Fitting a minibinder to a DUF488 protein

How does a small protein grip a surface that mixes greasy rings with polar groups? This site, on a DUF488 domain-containing protein from Halobacteria, offers prolines, a tryptophan and a methionine beside glutamine, histidine and open backbone. A binder must cover the former while leaving the latter with hydrogen-bond partners.

The target: MTQGTLRDTYVAALQHDLVNLPDQAALVGVVRSLMPWFAPAVDENHPALGPPQTLLEQIKRRAEELEADGLDDAEAHNTAWDDVDFERRYREHLNTDDDAQTAFEALHTRLLEGEDLVLVCYENTETKRCHRTILREELADAL

The starting binder, 63 residues with three helices: SLSEEELDELLRAMIEVFKEATREEFGESSSVAGFSWEKFFERLRRNPHAREKFFEAFEAWAQ

The two are predicted to dock like this:
Amino acid sequence: MTQGTLRDTYVAALQHDLVNLPDQAALVGVVRSLMPWFAPAVDENHPALGPPQTLLEQIKRRAEELEADGLDDAEAHNTAWDDVDFERRYREHLNTDDDAQTAFEALHTRLLEGEDLVLVCYENTETKRCHRTILREELADAL
Amino acid sequence: SLSEEELDELLRAMIEVFKEATREEFGESSSVAGFSWEKFFERLRRNPHAREKFFEAFEAWAQ
Repeated sequence: MTQGTLRDTYVAALQHDLVNLPDQAALVGVVRSLMPWFAPAVDENHPALGPPQTLLEQIKRRAEELEADGLDDAEAHNTAWDDVDFERRYREHLNTDDDAQTAFEALHTRLLEGEDLVLVCYENTETKRCHRTILREELADAL
Repeated sequence: SLSEEELDELLRAMIEVFKEATREEFGESSSVAGFSWEKFFERLRRNPHAREKFFEAFEAWAQ
């Protein structure tokens, strides 16, 4: 049995049919805050694979400050990402949080057993950084 | 059970609530740019399974 494929996307891309996905792929939400309008787009959601709540609050507050200083939406978000050390803190979360490790191992096992997975979150990574890119990298490296 | 008109009114009202909740959760510069609320509404009208998932998530969210 060959391992499954791992892809990622965002909810608006699914809505507009902008991505070509395997027919049998599981659409796996990886968001801490499951908005009711997001839920129908995915087959499952793992809140522990979303960023910790404090990290989400800090990047939001920093981005708001930067927008008040004149940065546009994408610039503010991506600068705030750097300012709060988001990547290091998210990787640390994945390596230390018990619920995150349980969810990560479950997805890793499913990929090894041949299941195709698509990680889904809110952000368009052509314009804004998103934790799903880090998560996809970590899952791919563990294969 | 709801008439088609009653369902439309309910879905539109709920969507307005979630537009506001989305701005509050993600800030004034919503990270979900590109998401179409009209396409979402139409999907819920046409797809009972999607509608069921939406209502189930709404109940969890509202608690």

Nothing here is measured; all structures and binding effects are computed predictions. Every mutation is in the binder, and each design is compared with the baseline, the best so far, which changes only when I say so.

Q: Binder G27 has no steady contact, while F35 rests against target V11, Q15 and W37. Could G27R with F35V tighten the predicted hold?

A: No, the predicted hold is far looser, and no reliable bound structure emerges. Valine may be too short to replace the ring, or the loop may need glycine's flexibility.

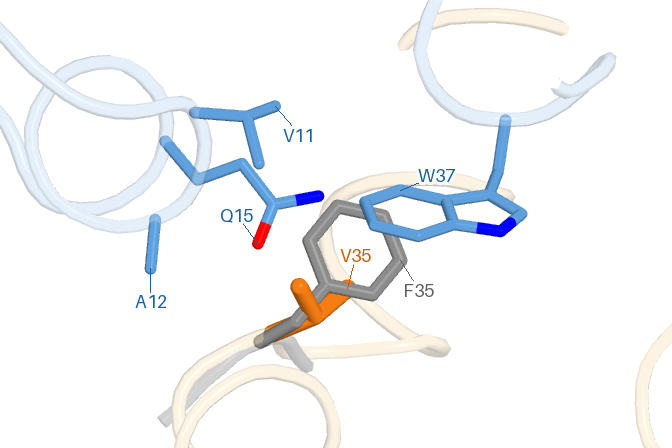
F35V near target V11, A12, Q15 and W37, with the old side chain gray, the new one orange and target residues blue. Throughout, dashed lines are the polar contacts of just the one model drawn; the text goes by what most predictions agree on, which may be fewer bonds.

Q: Binder S36 hydrogen-bonds through its backbone to target Q15, and F40 lies against target W37. Do S36A and F40V weaken predicted binding?

A: Yes, they do. Alanine keeps the backbone bond, but valine only grazes target Q15 and W37. Despite new bonds elsewhere, binder G34 loses its bond to target H16. Thinner packing may contribute.

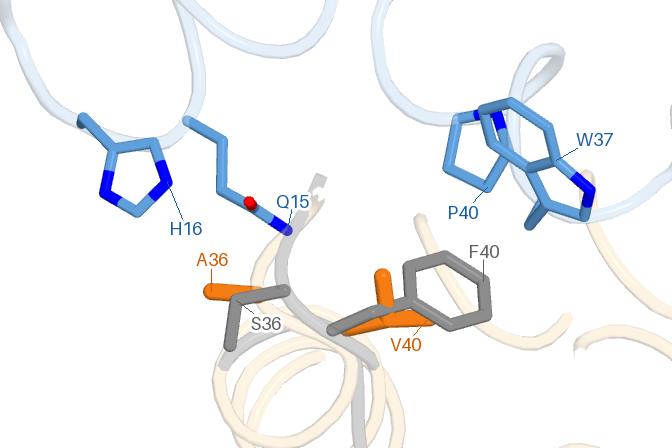
S36A and F40V with target Q15, H16, W37 and P40.

Q: Binder F18 touches target P36 and W37, and F58 touches the same proline. Could I trouble you to assess whether F18A with F58Y makes a better or worse binder?

A: A far better binder, by prediction, and our new baseline. Alanine hardly reaches the target, tyrosine stays on the proline, and binder E25 now meets target M35. Removing a ring may relieve crowding, though we cannot divide the credit.

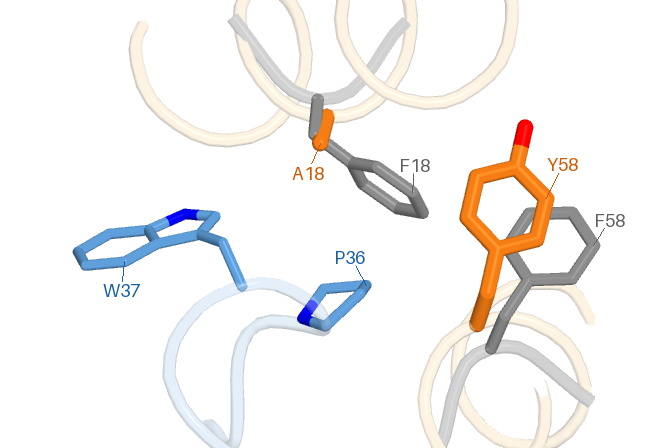
F18A and F58Y with target P36 and W37.

Q: Binder K53 touches target P40 and bonds to the backbone of target V42; Y58 covers target P36. How would you rate K53R with Y58L for affinity: positive, negative or null?

A: Null, the prediction says. Arginine keeps lysine's contacts and adds a bond to the backbone of target A39, while leucine still covers the proline. Both plausibly do the old jobs.

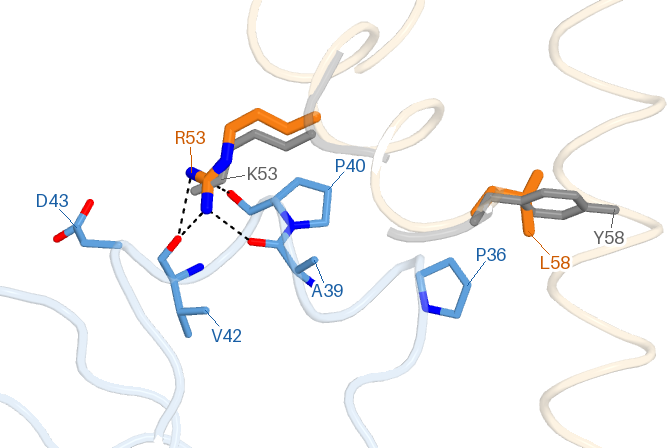
K53R and Y58L with target P36, A39, P40, V42 and D43.

Q: Binder E25 bonds to target S33 and touches M35; binder F35 contacts target V11, A12, Q15 and W37. So if I introduce E25D and F35H, does predicted binding go down?

A: Yes, it drops. The shorter aspartate loses the bond and scarcely reaches the target. Histidine bonds to target Q15 and keeps W37 but leaves V11 and A12, a patch that probably prefers a nonpolar ring.

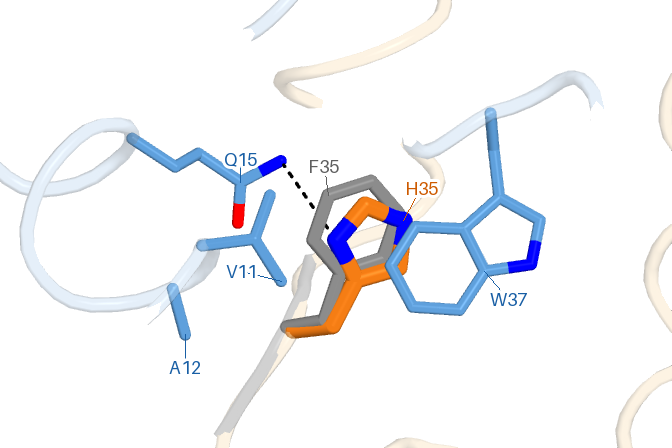
F35H with target V11, A12, Q15 and W37.

Q: Binder K39 lies along target Q15 and H16, bonding to the histidine, and A57 touches target P36. Could K39R with A57L give a tighter hold?

A: No, a far looser one is predicted. Arginine keeps those contacts and leucine adds target L34 and A39, though binder R43 stops packing against target P40. Extra bulk at 57 may prop the surfaces apart.

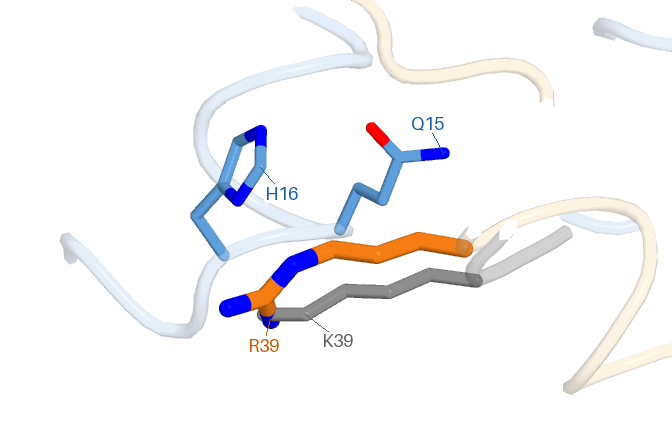
K39R with target Q15 and H16.

Q: Binder F26 sits against target M35 and Y122, and F54 against target P36 and W37. Do F26I and F54Y weaken binding?

A: Yes, severely in the prediction, which finds no dependable way to dock them. Isoleucine gives up a flat aromatic face, and tyrosine may push a hydroxyl into a tight, nonpolar space. Either could be responsible.

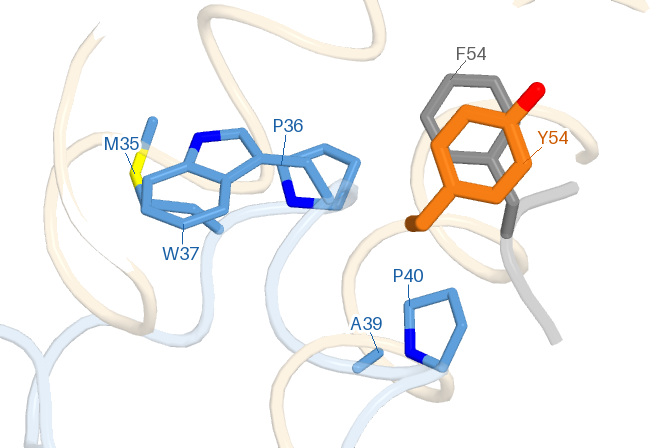
F54Y laid onto the earlier design's pose, with target M35, P36, W37, A39 and P40.

Q: Binder S36 makes its backbone bond to target Q15, and K53 reaches target P40 and V42. Would you judge that S36T with K53W makes a better or worse binder?

A: A much worse binder, as modelled. Threonine preserves its bond. Tryptophan touches the proline but loses the bond to target V42, whose backbone oxygen probably suits a flexible, positively charged donor.

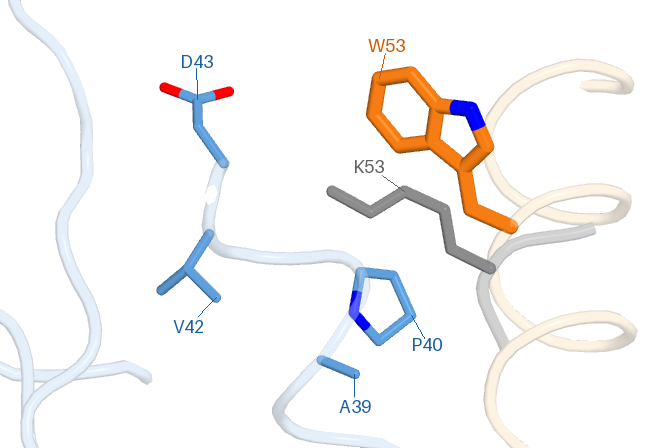
K53W with target A39, P40, V42 and D43.

Q: Binder F35 spans target V11, A12, Q15 and W37, while A50 just brushes target P40. Is F35L with A50W positive, negative or null for affinity?

A: Strongly negative, by prediction. Leucine retains only target W37. The new tryptophan reaches target P40 and A41, but binder F40 and R43 lose that proline, so it may be displacing useful neighbours.

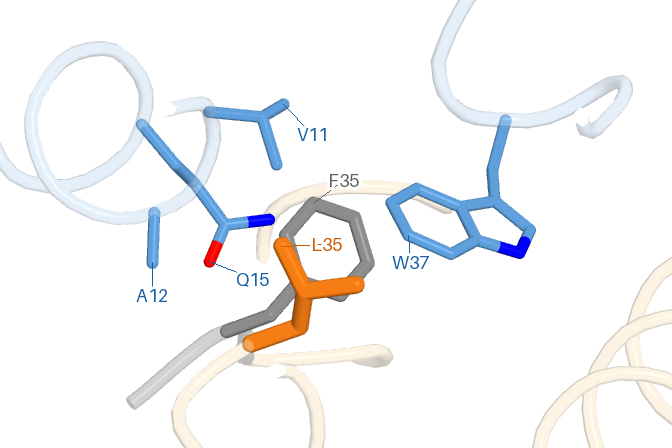
F35L with target V11, A12, Q15 and W37.

Q: Binder F26 touches target M35 and Y122, and the binder's W37 meets the target's own W37. If I introduce F26W and W37F, does binding go down?

A: No, predicted binding goes up, and this becomes the baseline. Both new rings keep their partners, and binder W61 gains target M35, though some contacts elsewhere disappear. Redistributing aromatic bulk may improve the fit; neither mutation is tested alone.

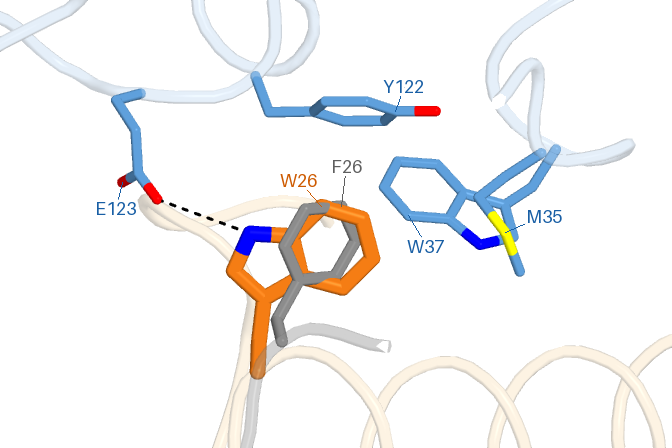
F26W with target M35, W37, Y122 and E123.

Q: Binder F40 bridges target W37 and P40, and Y58 covers target P36. Could F40M with Y58V tighten the hold?

A: No, the computed hold is looser. Methionine keeps the tryptophan but loses target P40, while valine still touches target P36. Both probably cover less surface than the rings did.

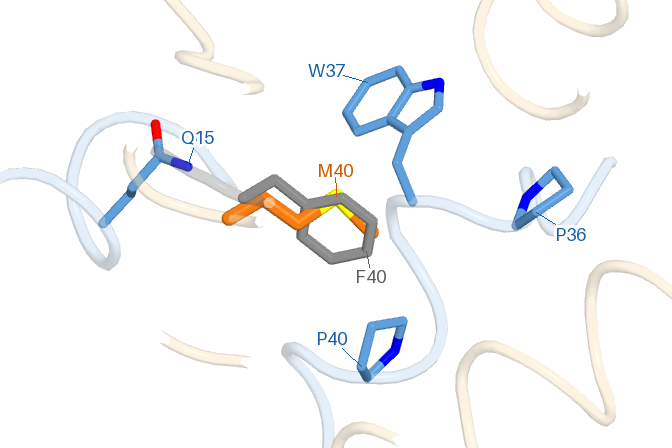
F40M with target Q15, P36, W37 and P40.

Q: Binder S31 has no consistent partner in this baseline, and S36 bonds to target Q15. Do S31P and S36D weaken binding?

A: No, predicted binding looks unaffected. Proline settles against target W37 and Y122 without evident benefit. Aspartate keeps the bond, as we might expect when the backbone makes it.

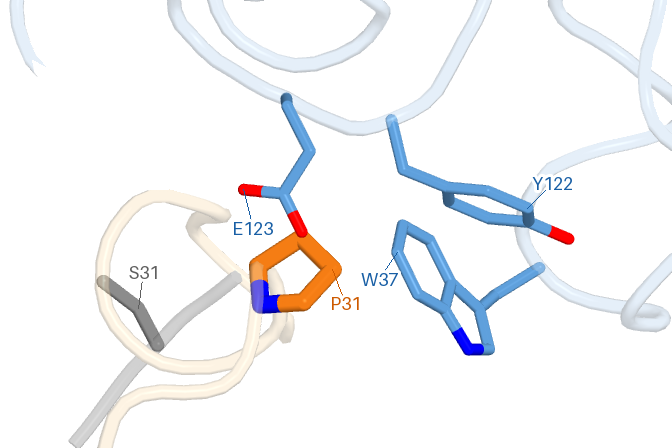
S31P with target W37, Y122 and E123, the old binder laid onto the new pose.

Q: Binder F40 rests on target W37 and P40, and K53 touches that proline and bonds to target V42. Could you assess whether F40D with K53F gives a better or worse binder?

A: A far worse one is predicted, with no trustworthy bound arrangement. Aspartate would bring charge against nonpolar rings, and phenylalanine's side chain cannot donate lysine's hydrogen bond. Both are plausible costs.

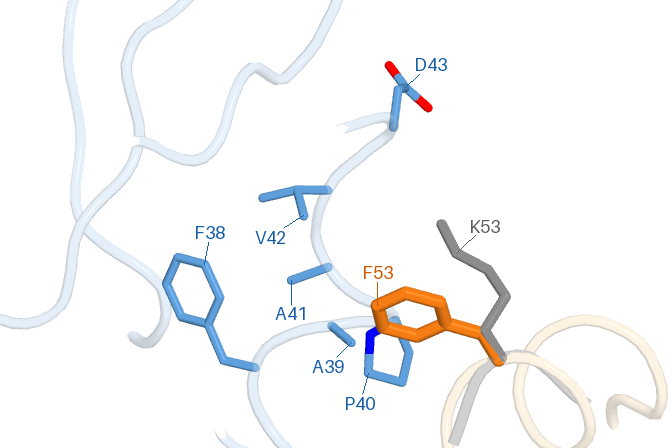
K53F laid onto the earlier design's pose, with target F38, A39, P40, A41, V42 and D43.

Q: Binder W26 covers target M35 and Y122, and F40 covers target W37 and P40. How do you rate W26Y with F40L for affinity?

A: Negative, most likely, going by the prediction. Tyrosine loses target M35 and only skims Y122, while leucine loses target P40. Each seems to span less of its patch.

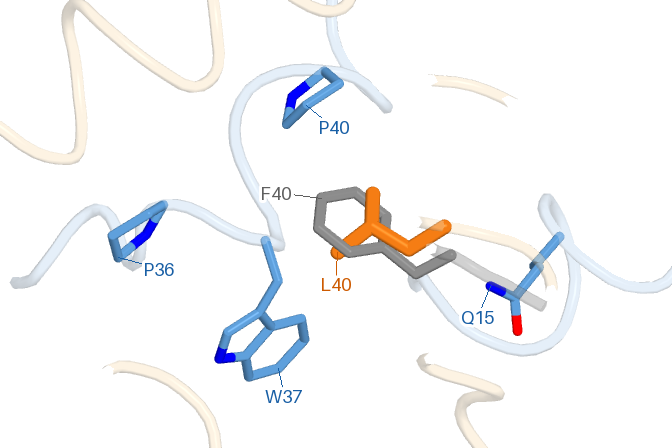
F40L with target Q15, P36, W37 and P40.

Q: Binder V32 nestles against target W37 and Y122, and A57 against target P36. So with V32M and A57I, does binding go down?

A: Yes, it is predicted to drop. Methionine loses target Y122. Isoleucine adds target L34 and A39, just as leucine did, again suggesting that a larger residue at 57 crowds the interface.

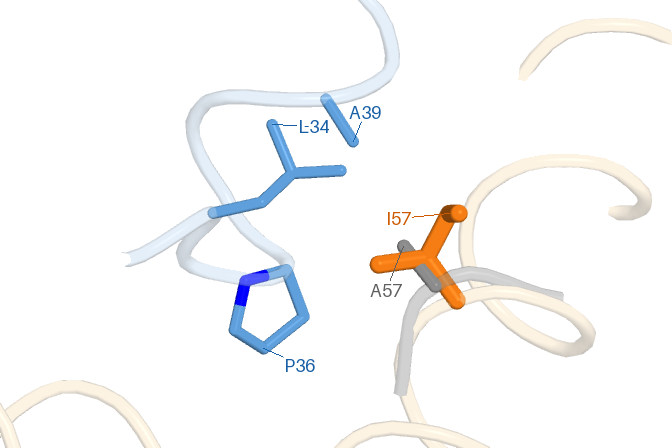
A57I with target L34, P36 and A39.

Q: Binder F37 touches target W37, and K39 bonds to target H16 and the backbone of Q15. Could F37V with K39E give a tighter hold?

A: No, the modelled hold is much looser. Valine makes no lasting contact, glutamate keeps only the histidine bond, and binder R43 lets go of target P40. Valine probably lacks the reach, and glutamate cannot donate to a backbone oxygen.

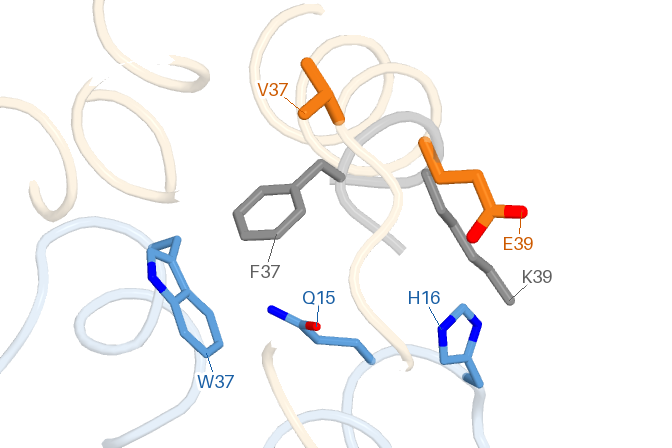
K39E and F37V with target Q15, H16 and W37.

Q: Binder V32 contacts target W37 and Y122, and F40 contacts target W37 and P40. Do V32W and F40T weaken binding?

A: No, computed binding stays about level. The new tryptophan touches only target W37, while threonine trades its packing for a bond to target Q15. Binder W26 also gains target W37, and S29 bonds to target K128. These gains may offset the missing ring.

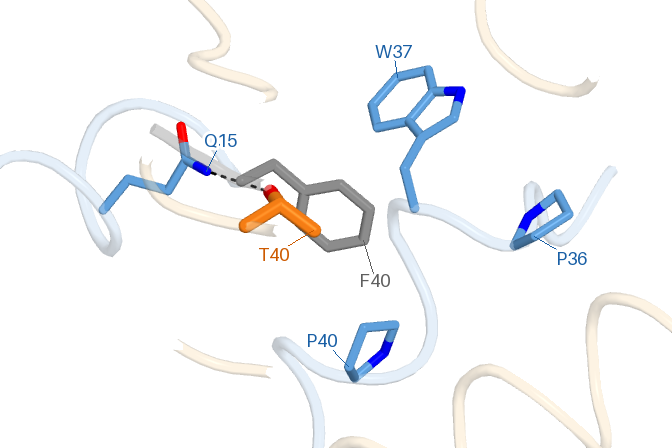
F40T with target Q15, P36, W37 and P40.

Q: Binder F54 touches target P36, and W61 touches target M35 and P36. May I ask whether F54W with W61I makes a better or worse binder?

A: A far worse binder, by prediction. Tryptophan extends to target P40, binder R43 loses its contacts there, and isoleucine gives up target M35. Crowding at 54 and lost coverage at 61 could both contribute.

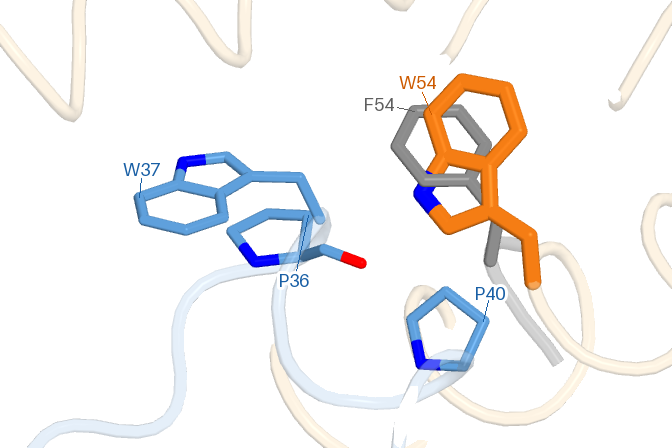
F54W with target P36, W37 and P40.

The best design carries F18A, F26W, W37F and F58Y. It is predicted to bind far better than the start, with a confidently modelled interface.

Its sequence: SLSEEELDELLRAMIEVAKEATREEWGESSSVAGFSFEKFFERLRRNPHAREKFFEAYEAWAQ

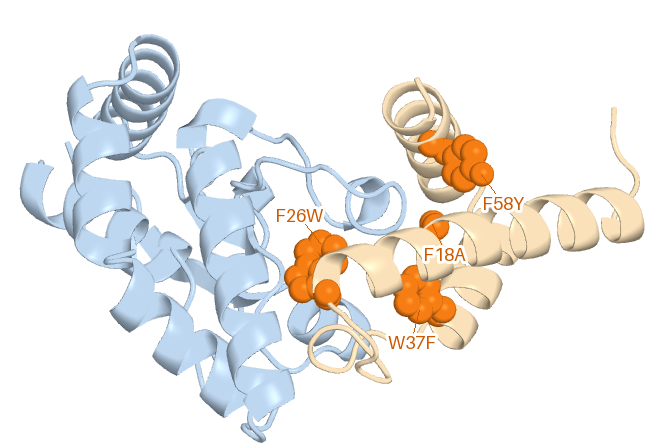
The whole final complex, target pale blue and binder pale orange, with side chains that differ from the start as orange spheres.

So what does this target want? Our mutations come in pairs, so each preference is an inference. The predictions favor nonpolar cover over target M35, P36, W37 and P40: tryptophan at binder positions 26 and 61, and phenylalanine at 35, 37 and 54. Position 58 does well with tyrosine and tolerates leucine. Phenylalanine suits 40, although threonine matches it when paired with V32W. Among these rings, small alanine is favored at 18 and 57.

At the polar edge, the predictions favor binder K39 beside target Q15 and H16, and lysine or arginine at 53 for the backbone of target V42. The best design also keeps hydrogen bonds from binder T22 to target W37, from binder R43 to target P40, and from the backbone of binder G34 and S36 to target H16 and Q15.

The predictions argue against rings at binder position 53, acids at 39 or 40, and smaller side chains at 35 or 37. They also discourage added bulk at 50, 54 or 57, where new contacts come with weaker predicted binding.